Substitutions in a minibinder against elongation factor Ts

The target is elongation factor Ts: MIKVNLNDLKKLREATDAGVADCRQALEEANGKMEEAMKILRKKGIEKAAKKSEREVKAGRVFSYVHHTGRLGSLVSLACETDFVAKTEHFQNLGKELALHVASAKPASVEELLDQEYVRDPSKKISELIKETVGVLGENIQVVDFSFKSV

The starting binder is: GPFDYDEGLDELELRLVEEDLSDEQKRQILAAAKRYFREMEEKVRRNPNDKKARKQLARMQPAMVRIIRLVAQ

Structure prediction before any mutation:
Amino acid sequence: MIKVNLNDLKKLREATDAGVADCRQALEEANGKMEEAMKILRKKGIEKAAKKSEREVKAGRVFSYVHHTGRLGSLVSLACETDFVAKTEHFQNLGKELALHVASAKPASVEELLDQEYVRDPSKKISELIKETVGVLGENIQVVDFSFKSV
Amino acid sequence: GPFDYDEGLDELELRLVEEDLSDEQKRQILAAAKRYFREMEEKVRRNPNDKKARKQLARMQPAMVRIIRLVAQ
């Protein structure tokens, strides 16, 4: 096993926000190759999120978006396990992105929302965006409900 | 105090993952982690425009969640 370079570990942590233990293991598995380590981390985060999908969600926050024209807006109720996570930057950013997405993509249901492509990166679905955030935060996250309006 | 609270917190997390620690040692690590987190919150509060400090704090938030869970196991 190659010894992990501390500068590469720091760079990977900063680039991915993945936990430091996971980052070190990913660099070891990738034999120090940064891009391969990032792919390993994304896959592991999604797998870990799947294992957490049945955990009870008791906290959360409502997120809103109104387009600058005033003709389009949305609300998204996003749940997580603890109030601490609800206040984190990762949870806040996810909620803001979901509100923006719902307003523009106008999904008919949570199931449809989860299967829609993420506009900033069409190679991933909204479900994967959520699972990546679960992988970073270590808590289950669920879209409880949403609404949108337009004129 | 610690030179880089974000790196210091990562080191505490690695100890929890890799070492066979007593409950007392785990509680001491959690206390140190909470202190690092509070110090970083204060740094950002004093200068909200410090983008580097804000990113460091944002990374420390999930680390705190993981540390709390590791100590609770």
């Amino acid at each position: 096993m190659i010894k992990v370079n501390l500068n590469d570990l720091k760079k990977l942590r900063e680039a991915t926000d993945a936990g430091v233990a996971d980052c070190r293991q990913a660099l070891e598995e990738a034999n120090g190759k940064m891009e391969e380590a990032m792919k390993i981390l994304r896959k592991k985060g999604i797998e870990k999120a799947a294992k957490k999908s049945e955990r009870e969600v008791k906290a959360g926050r409502v997120f809103s978006y109104v387009h600058h024209t005033g003709r389009l807006g949305s609300l998204v109720s996003l749940a997580c396990e603890t109030d601490f996570v609800a206040k984190t930057e990762h949870f806040q950013n996810l909620g803001k992105e979901l509100a923006l997405h719902v307003a523009s993509a106008k999904p008919a249901s949570v199931e449809e929302l989860l299967d829609q492509e993420y506009v900033r990166d069409p190679s991933k679905k909204i479900s994967e965006l959520i699972k990546e955030t679960v992988g970073v935060l270590g808590e289950n996250i669920q879209v409880v409900d949403f609404s949108f309006k337009s004129v | 105090g610690p030179f880089d609270y974000d790196e210091g917190l990562d080191e505490l997390e690695l100890r929890l993952v890799e070492e066979d620690l007593s409950d007392e040692q785990k509680r001491q690590i959690l206390a140190a982690a909470k202190r690092y987190f509070r110090e970083m919150e204060e740094k950002v509060r004093r200068n909200p425009n410090d983008k580097k400090a804000r990113k460091q704090l944002a990374r420390m938030q999930p680390a705190m969640v993981r540390i709390i869970r590791l100590v609770a196991q």

Every structure and outcome described here comes from a model's prediction, and none from an experiment.

1. Could E24A weaken the interaction with the target? Unlikely; predicted binding stays similar. Binder E24 sits in helix 2 and makes no lasting contact with the target, and neither does alanine, which probably explains why its charge is dispensable. The starting binder remains the template, meaning the best design so far, on which each variant is built and against which it is judged.

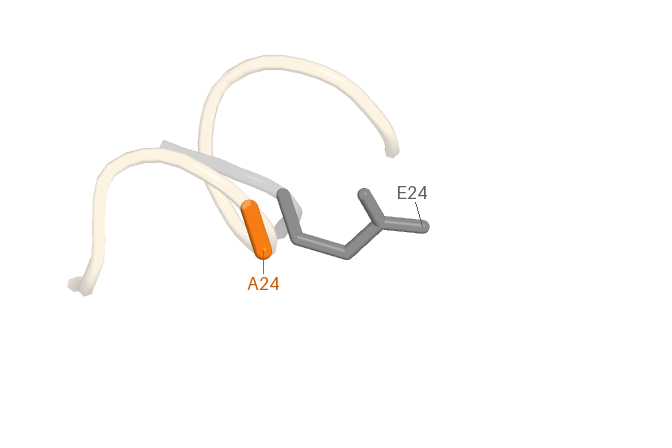
Close-up of E24A, with the old side chain in grey and the new one in orange; target residues, blue in the close-ups, are too distant to appear here. In every panel, a dashed line is a polar contact in that particular model; only those that persist from model to model count as bonds in the text.

2. Does the P62W variant lose affinity for the target? Yes, it is predicted to lose a great deal. Binder P62, in helix 3, rests against target H90, V136 and L137. With tryptophan there, the binder cannot be placed reliably on the target. A likely reason is that the large indole ring does not fit where the helix passes so close to the target surface.

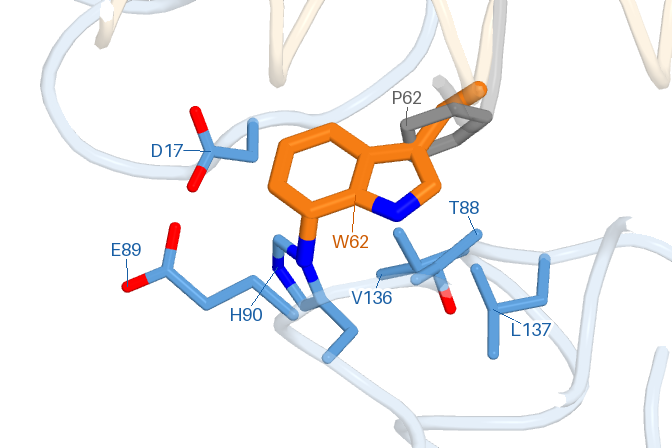
P62W is shown with target D17, T88, E89, H90, V136 and L137.

3. Does R69I strengthen how the binder holds onto the target? No, modelled binding gets weaker. Binder R69, in helix 3, forms salt bridges with target E81 and E139, although it also lies near the positive target R55. The isoleucine variant has no well-defined binding arrangement. Giving up the salt bridges presumably costs more than is gained by removing the repulsion.

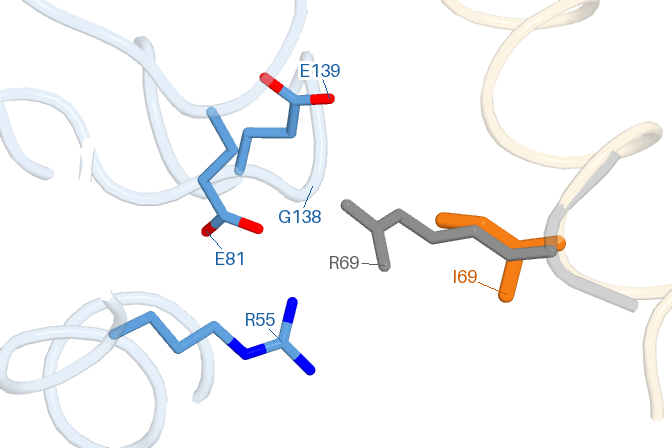
R69I is shown with target R55, E81, G138 and E139.

4. Does P62G favour binding or disfavour it? It favours it, according to the prediction, and this variant becomes the template. Where proline lay against target H90, V136 and L137, glycine only grazes the latter two, so the contacts alone do not explain the gain. Removing a proline may relieve strain in helix 3, or the absence of a side chain may let the helix settle more comfortably. The second idea also fits the poor result with tryptophan.

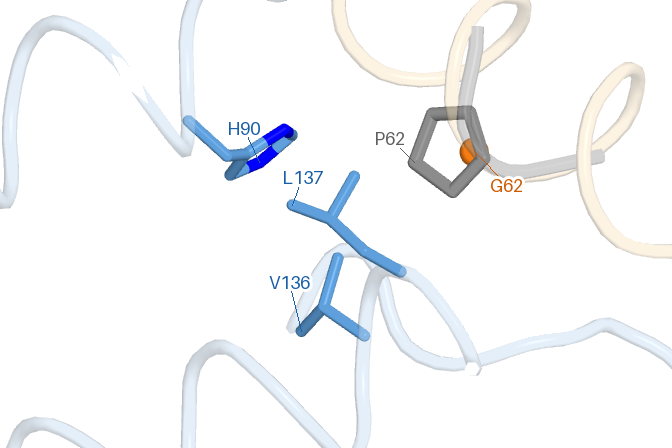
P62G is shown with target H90, V136 and L137.

5. Could V65R weaken the interaction with the target? Yes, it is expected to weaken it severely. Binder V65, in helix 3, makes hydrophobic contact with target F84 and V85, and no dependable complex emerges once it is replaced by arginine. A long, charged side chain is probably a poor match for this nonpolar patch, where it would have to shed water to fit.

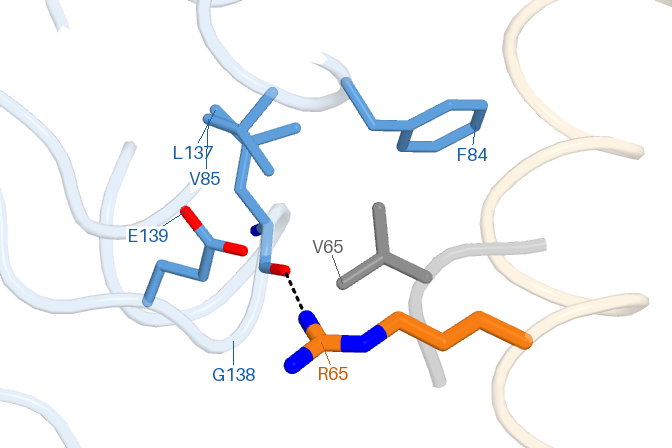
V65R is shown with target F84, V85, L137, G138 and E139.

6. Does the V17F/A58N variant lose affinity for the target? Yes, computed affinity falls sharply. In binder helix 1, F17 touches target A21 as valine did. In helix 3, N58 keeps the contact with target E89 and also reaches target H90, forming a hydrogen bond to it. Elsewhere, however, the salt bridge between binder E18 and target R24 disappears. The bulky phenylalanine may disturb its neighbour, but neither substitution is tested alone, so the blame cannot be assigned. A new hydrogen bond is no guarantee of a better design.

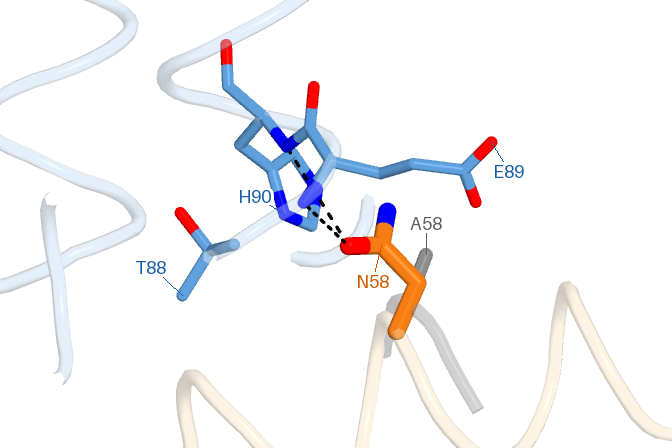
A58N is shown with target T88, E89 and H90.

7. Does E13I strengthen the binder's hold on the target? No, predicted binding gets much weaker. Binder E13, in helix 1, lies against target V20, whereas the isoleucine variant finds no clear position on the target. Isoleucine might seem a natural partner for valine, so this contact does not account for the result. Perhaps glutamate can lay its flexible stem on the valine while keeping its charged tip in water, a shape that branched isoleucine cannot copy.

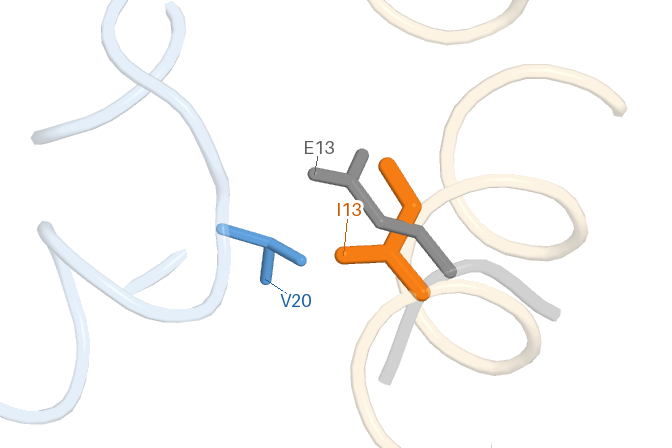
E13I is shown with target V20.

8. Does Q61H/R66Y favour binding or disfavour it? The prediction is that it strongly disfavours it. Both positions are in binder helix 3. Q61 leans on target T88 and hydrogen-bonds to the backbone of target E89, while R66, despite the nearby positive charge of target R13, touches target G19 and hydrogen-bonds to the backbone of target V136. The variant's placement is uncertain. Rigid rings may be unable to reproduce these backbone bonds, though either substitution or both could be responsible.

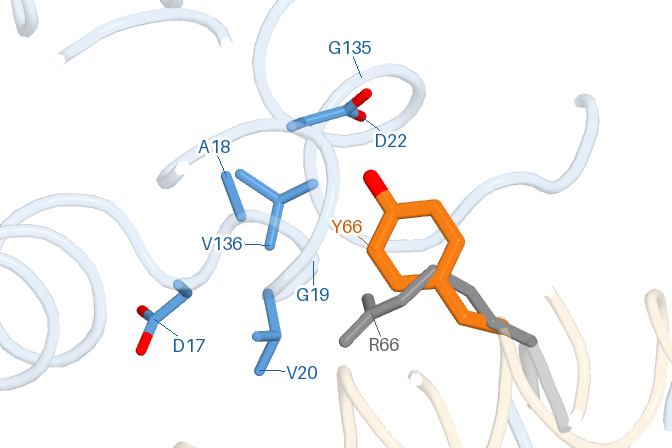
R66Y is shown with target residues including D17, G19, V20 and V136.

9. Could A58E weaken the interaction with the target? Yes, the modelled interaction is far weaker. The small binder A58, in helix 3, sits directly against target E89. Glutamate would bring both extra bulk and a negative charge up to that acidic side chain. Repulsion or crowding is a plausible cause, although the variant yields no trustworthy complex in which to check.

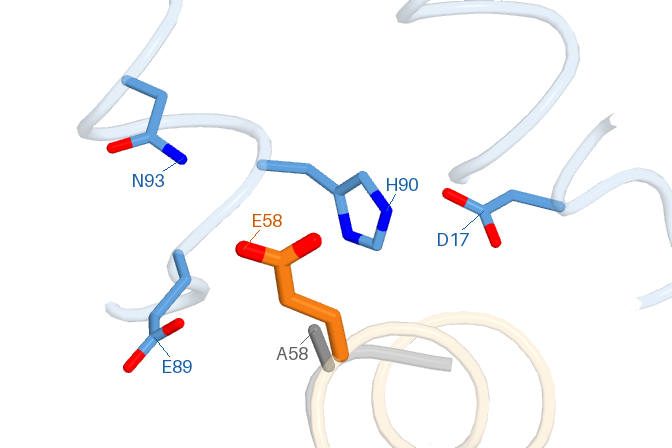
A58E is shown with target D17, E89, H90 and N93.

10. Does the R59P variant lose affinity for the target? Yes, a large loss is predicted. In the template, R59 of binder helix 3 stretches along target R13, E14 and D17 and forms a salt bridge with D17. With proline, the binder no longer has a settled position. Proline has neither the reach nor the charge of arginine, which probably accounts for the loss, and it may also distort the helix.

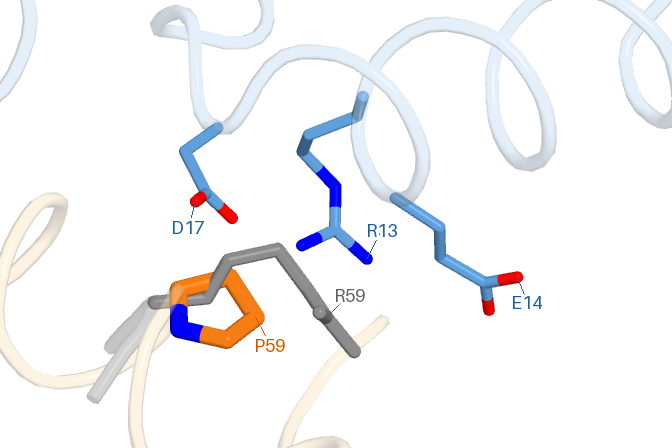
R59P is shown with target R13, E14 and D17.

11. Does R54K strengthen how the binder holds onto the target? No, computed binding stays roughly where it was. Binder R54, in helix 3, only brushes target E89 in this template, and lysine makes no persistent contact. Exchanging one positive side chain for another at the rim of the interface appears to matter little, and the template keeps its arginine.

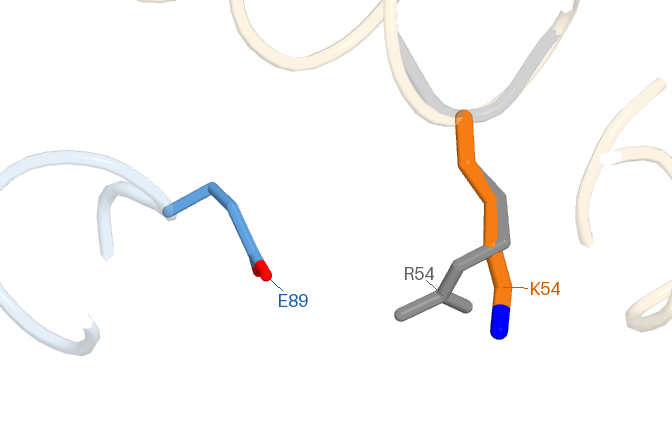
R54K is shown with target E89.

12. Does D6W/A63S favour binding or disfavour it? It is predicted to favour it, and both substitutions join P62G in the template. In binder helix 1, position 6 gives up a salt bridge with target R13, and the tryptophan lies against target K10 and E14 instead. In helix 3, binder S63 hydrogen-bonds to target R13, which alanine scarcely reached. The close approach of like charges between binder R59 and target R13 also goes away. A broad ring may suit the carbon stems of lysine and glutamate while serine gives the target arginine a new partner, but neither substitution can be credited alone.

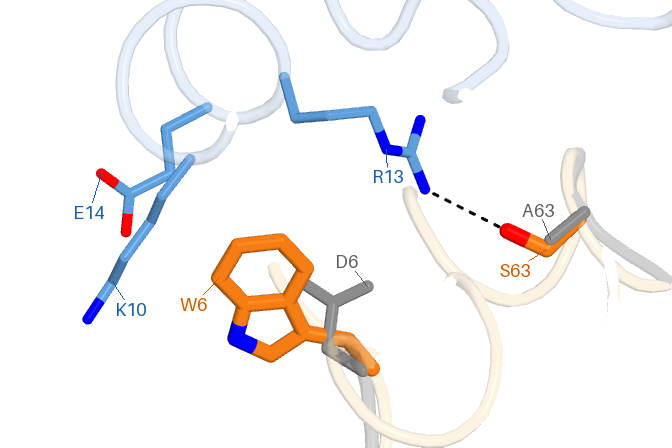
D6W/A63S is shown with target K10, R13 and E14.

13. Could L14P weaken the interaction with the target? Yes, and the expected weakening is large. Binder L14, in helix 1, nestles against target V20, A21 and R24, and the proline variant cannot be positioned with any certainty. Proline offers less hydrophobic surface and lacks the backbone NH that helps hold a helix together, so it probably damages both this contact and the helix that presents it.

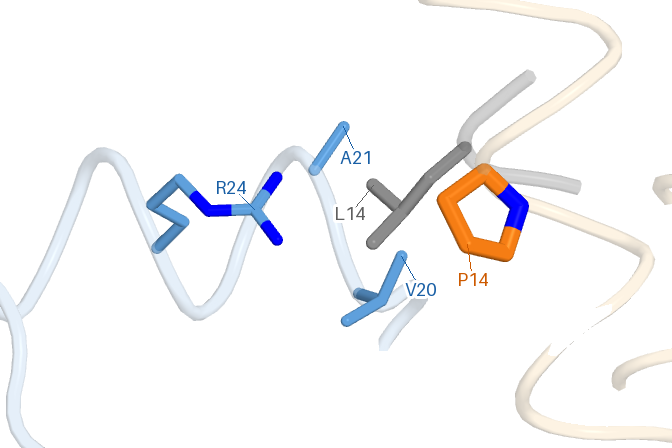
L14P is shown with target V20, A21 and R24.

14. Does the R59Y variant lose affinity for the target? Yes, modelled affinity drops steeply. Binder R59 still runs along target R13, E14 and D17 in this template, pairing with the charge of D17, while tyrosine leaves the binding arrangement unresolved. Tyrosine is large and much easier on a helix than proline, yet both fare badly. This suggests that the position needs the positive charge and flexible reach of arginine.

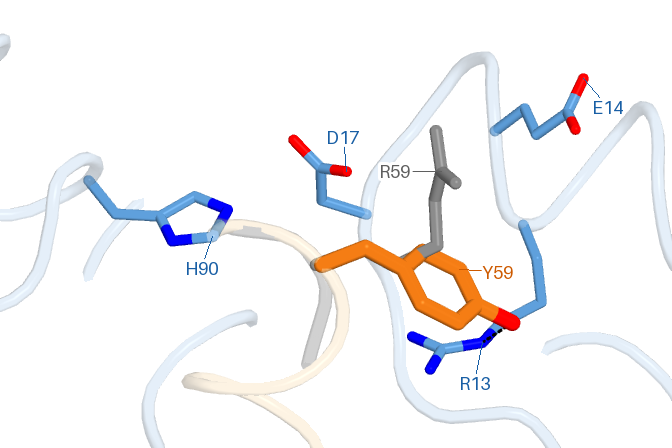
R59Y is shown with target R13, E14, D17 and H90.

15. Does R59Y/V65I strengthen the binder's hold on the target? No, binding is predicted to get much weaker. These helix 3 substitutions remove the arginine that pairs with target D17 and enlarge the valine that meets target F84 and V85, and no reliable complex results. R59Y is very damaging alone and could explain the whole outcome. V65I does not rescue it, and its own effect remains unknown.

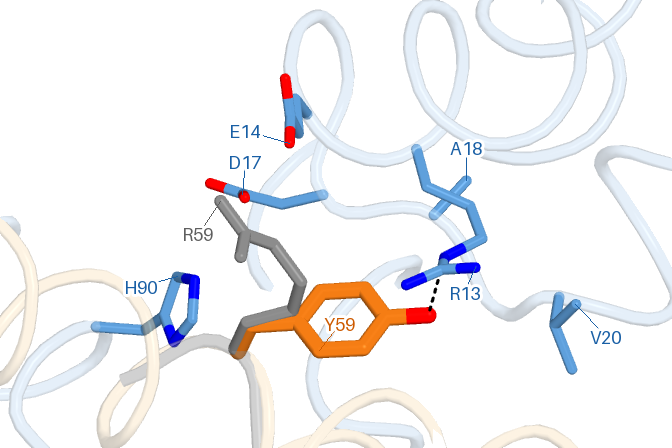
R59Y is shown with target R13, E14, D17, A18, V20 and H90.

16. Does W6Y favour binding or disfavour it? It disfavours it in the prediction, so tryptophan stays. Binder W6, in helix 1, covers target K10 and E14, whereas tyrosine merely skims target R13. Template contacts vanish elsewhere too: binder F37 leaves target F84, binder R54 loses the salt bridge it now makes with target E89, and binder R59 no longer lies snugly against target D17. The larger ring may help to seat the whole binder, and an aromatic side chain as such does not seem to be enough.

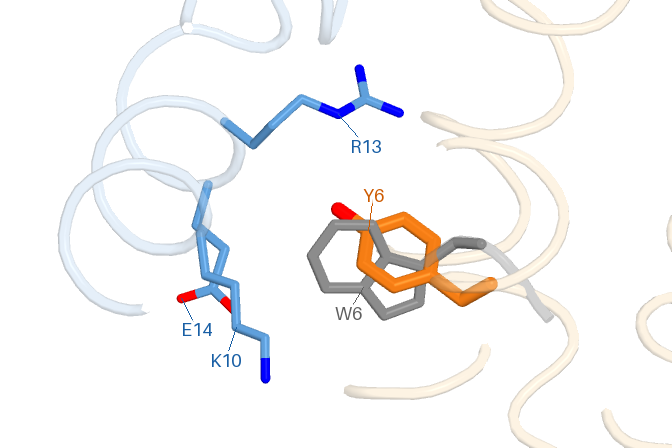
W6Y is shown with target K10, R13 and E14.

17. Could I68M weaken the interaction with the target? Unlikely; it is predicted to strengthen it, and the substitution enters the template. Binder I68, in helix 3, has no stable contact with the target, but methionine reaches target F84. Its longer, unbranched side chain probably extends the hydrophobic cluster that binder F37, M64 and V65 form around that ring.

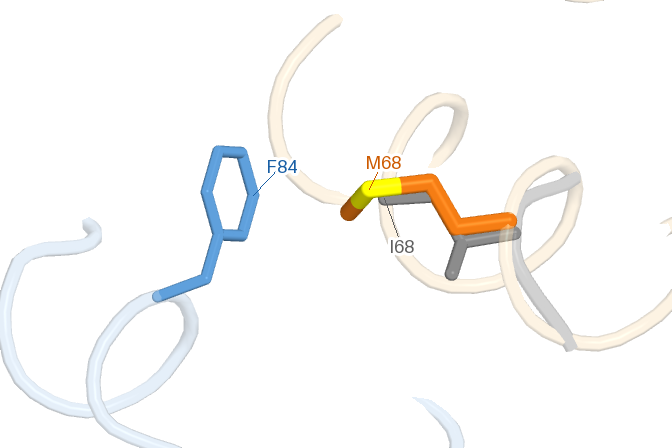
I68M is shown with target F84.

The best design overall carries D6W/P62G/A63S/I68M and is predicted to bind far better than the starting binder, with a confidently modelled interface. Its sequence is: GPFDYWEGLDELELRLVEEDLSDEQKRQILAAAKRYFREMEEKVRRNPNDKKARKQLARMQGSMVRIMRLVAQ

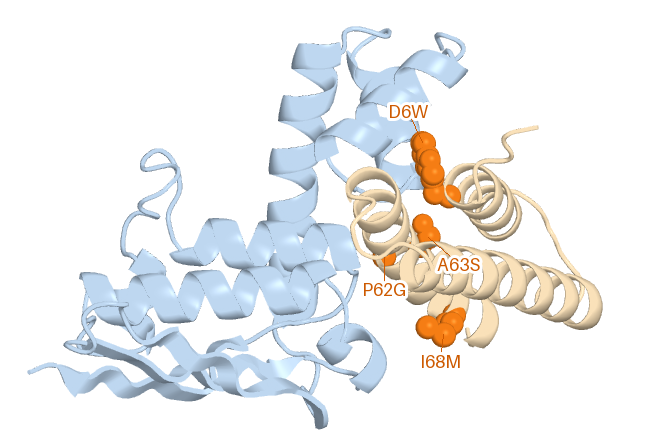
The whole final complex is shown with the target in pale blue, the binder in pale orange and the side chains that differ from the start as orange spheres.

What does this target want from a binder? The predictions favour an interface carried mainly by helices 1 and 3. On helix 1, they favour tryptophan over tyrosine at position 6, against target K10 and E14, and they favour keeping binder E13 and L14 on the patch around target V20. Binder E7, D10 and E18 supply acidic partners for target K10, R13 and R24, respectively, although no variant tests them directly.

On helix 3, the predictions favour arginine at position 59 for target D17 and at position 69 for target E81 and E139. They favour small residues where the chains run close together, with alanine at 58 and glycine at 62. Around target F84 they favour nonpolar side chains, namely binder M64, V65 and M68, joined by F37 from helix 2. Binder Q61 and R66 donate hydrogen bonds to the target backbone and binder S63 bonds to target R13, though the evidence for these comes only from paired substitutions.

The predictions argue against proline at binder positions 14 and 59, tyrosine at 59, a bulky ring at 62, an acid facing target E89, arginine against target F84 and V85, and isoleucine in place of binder E13 or R69. The pairs V17F/A58N and Q61H/R66Y are also disfavoured, while the changes tried away from the interface or at its rim, E24A and R54K, make little predicted difference.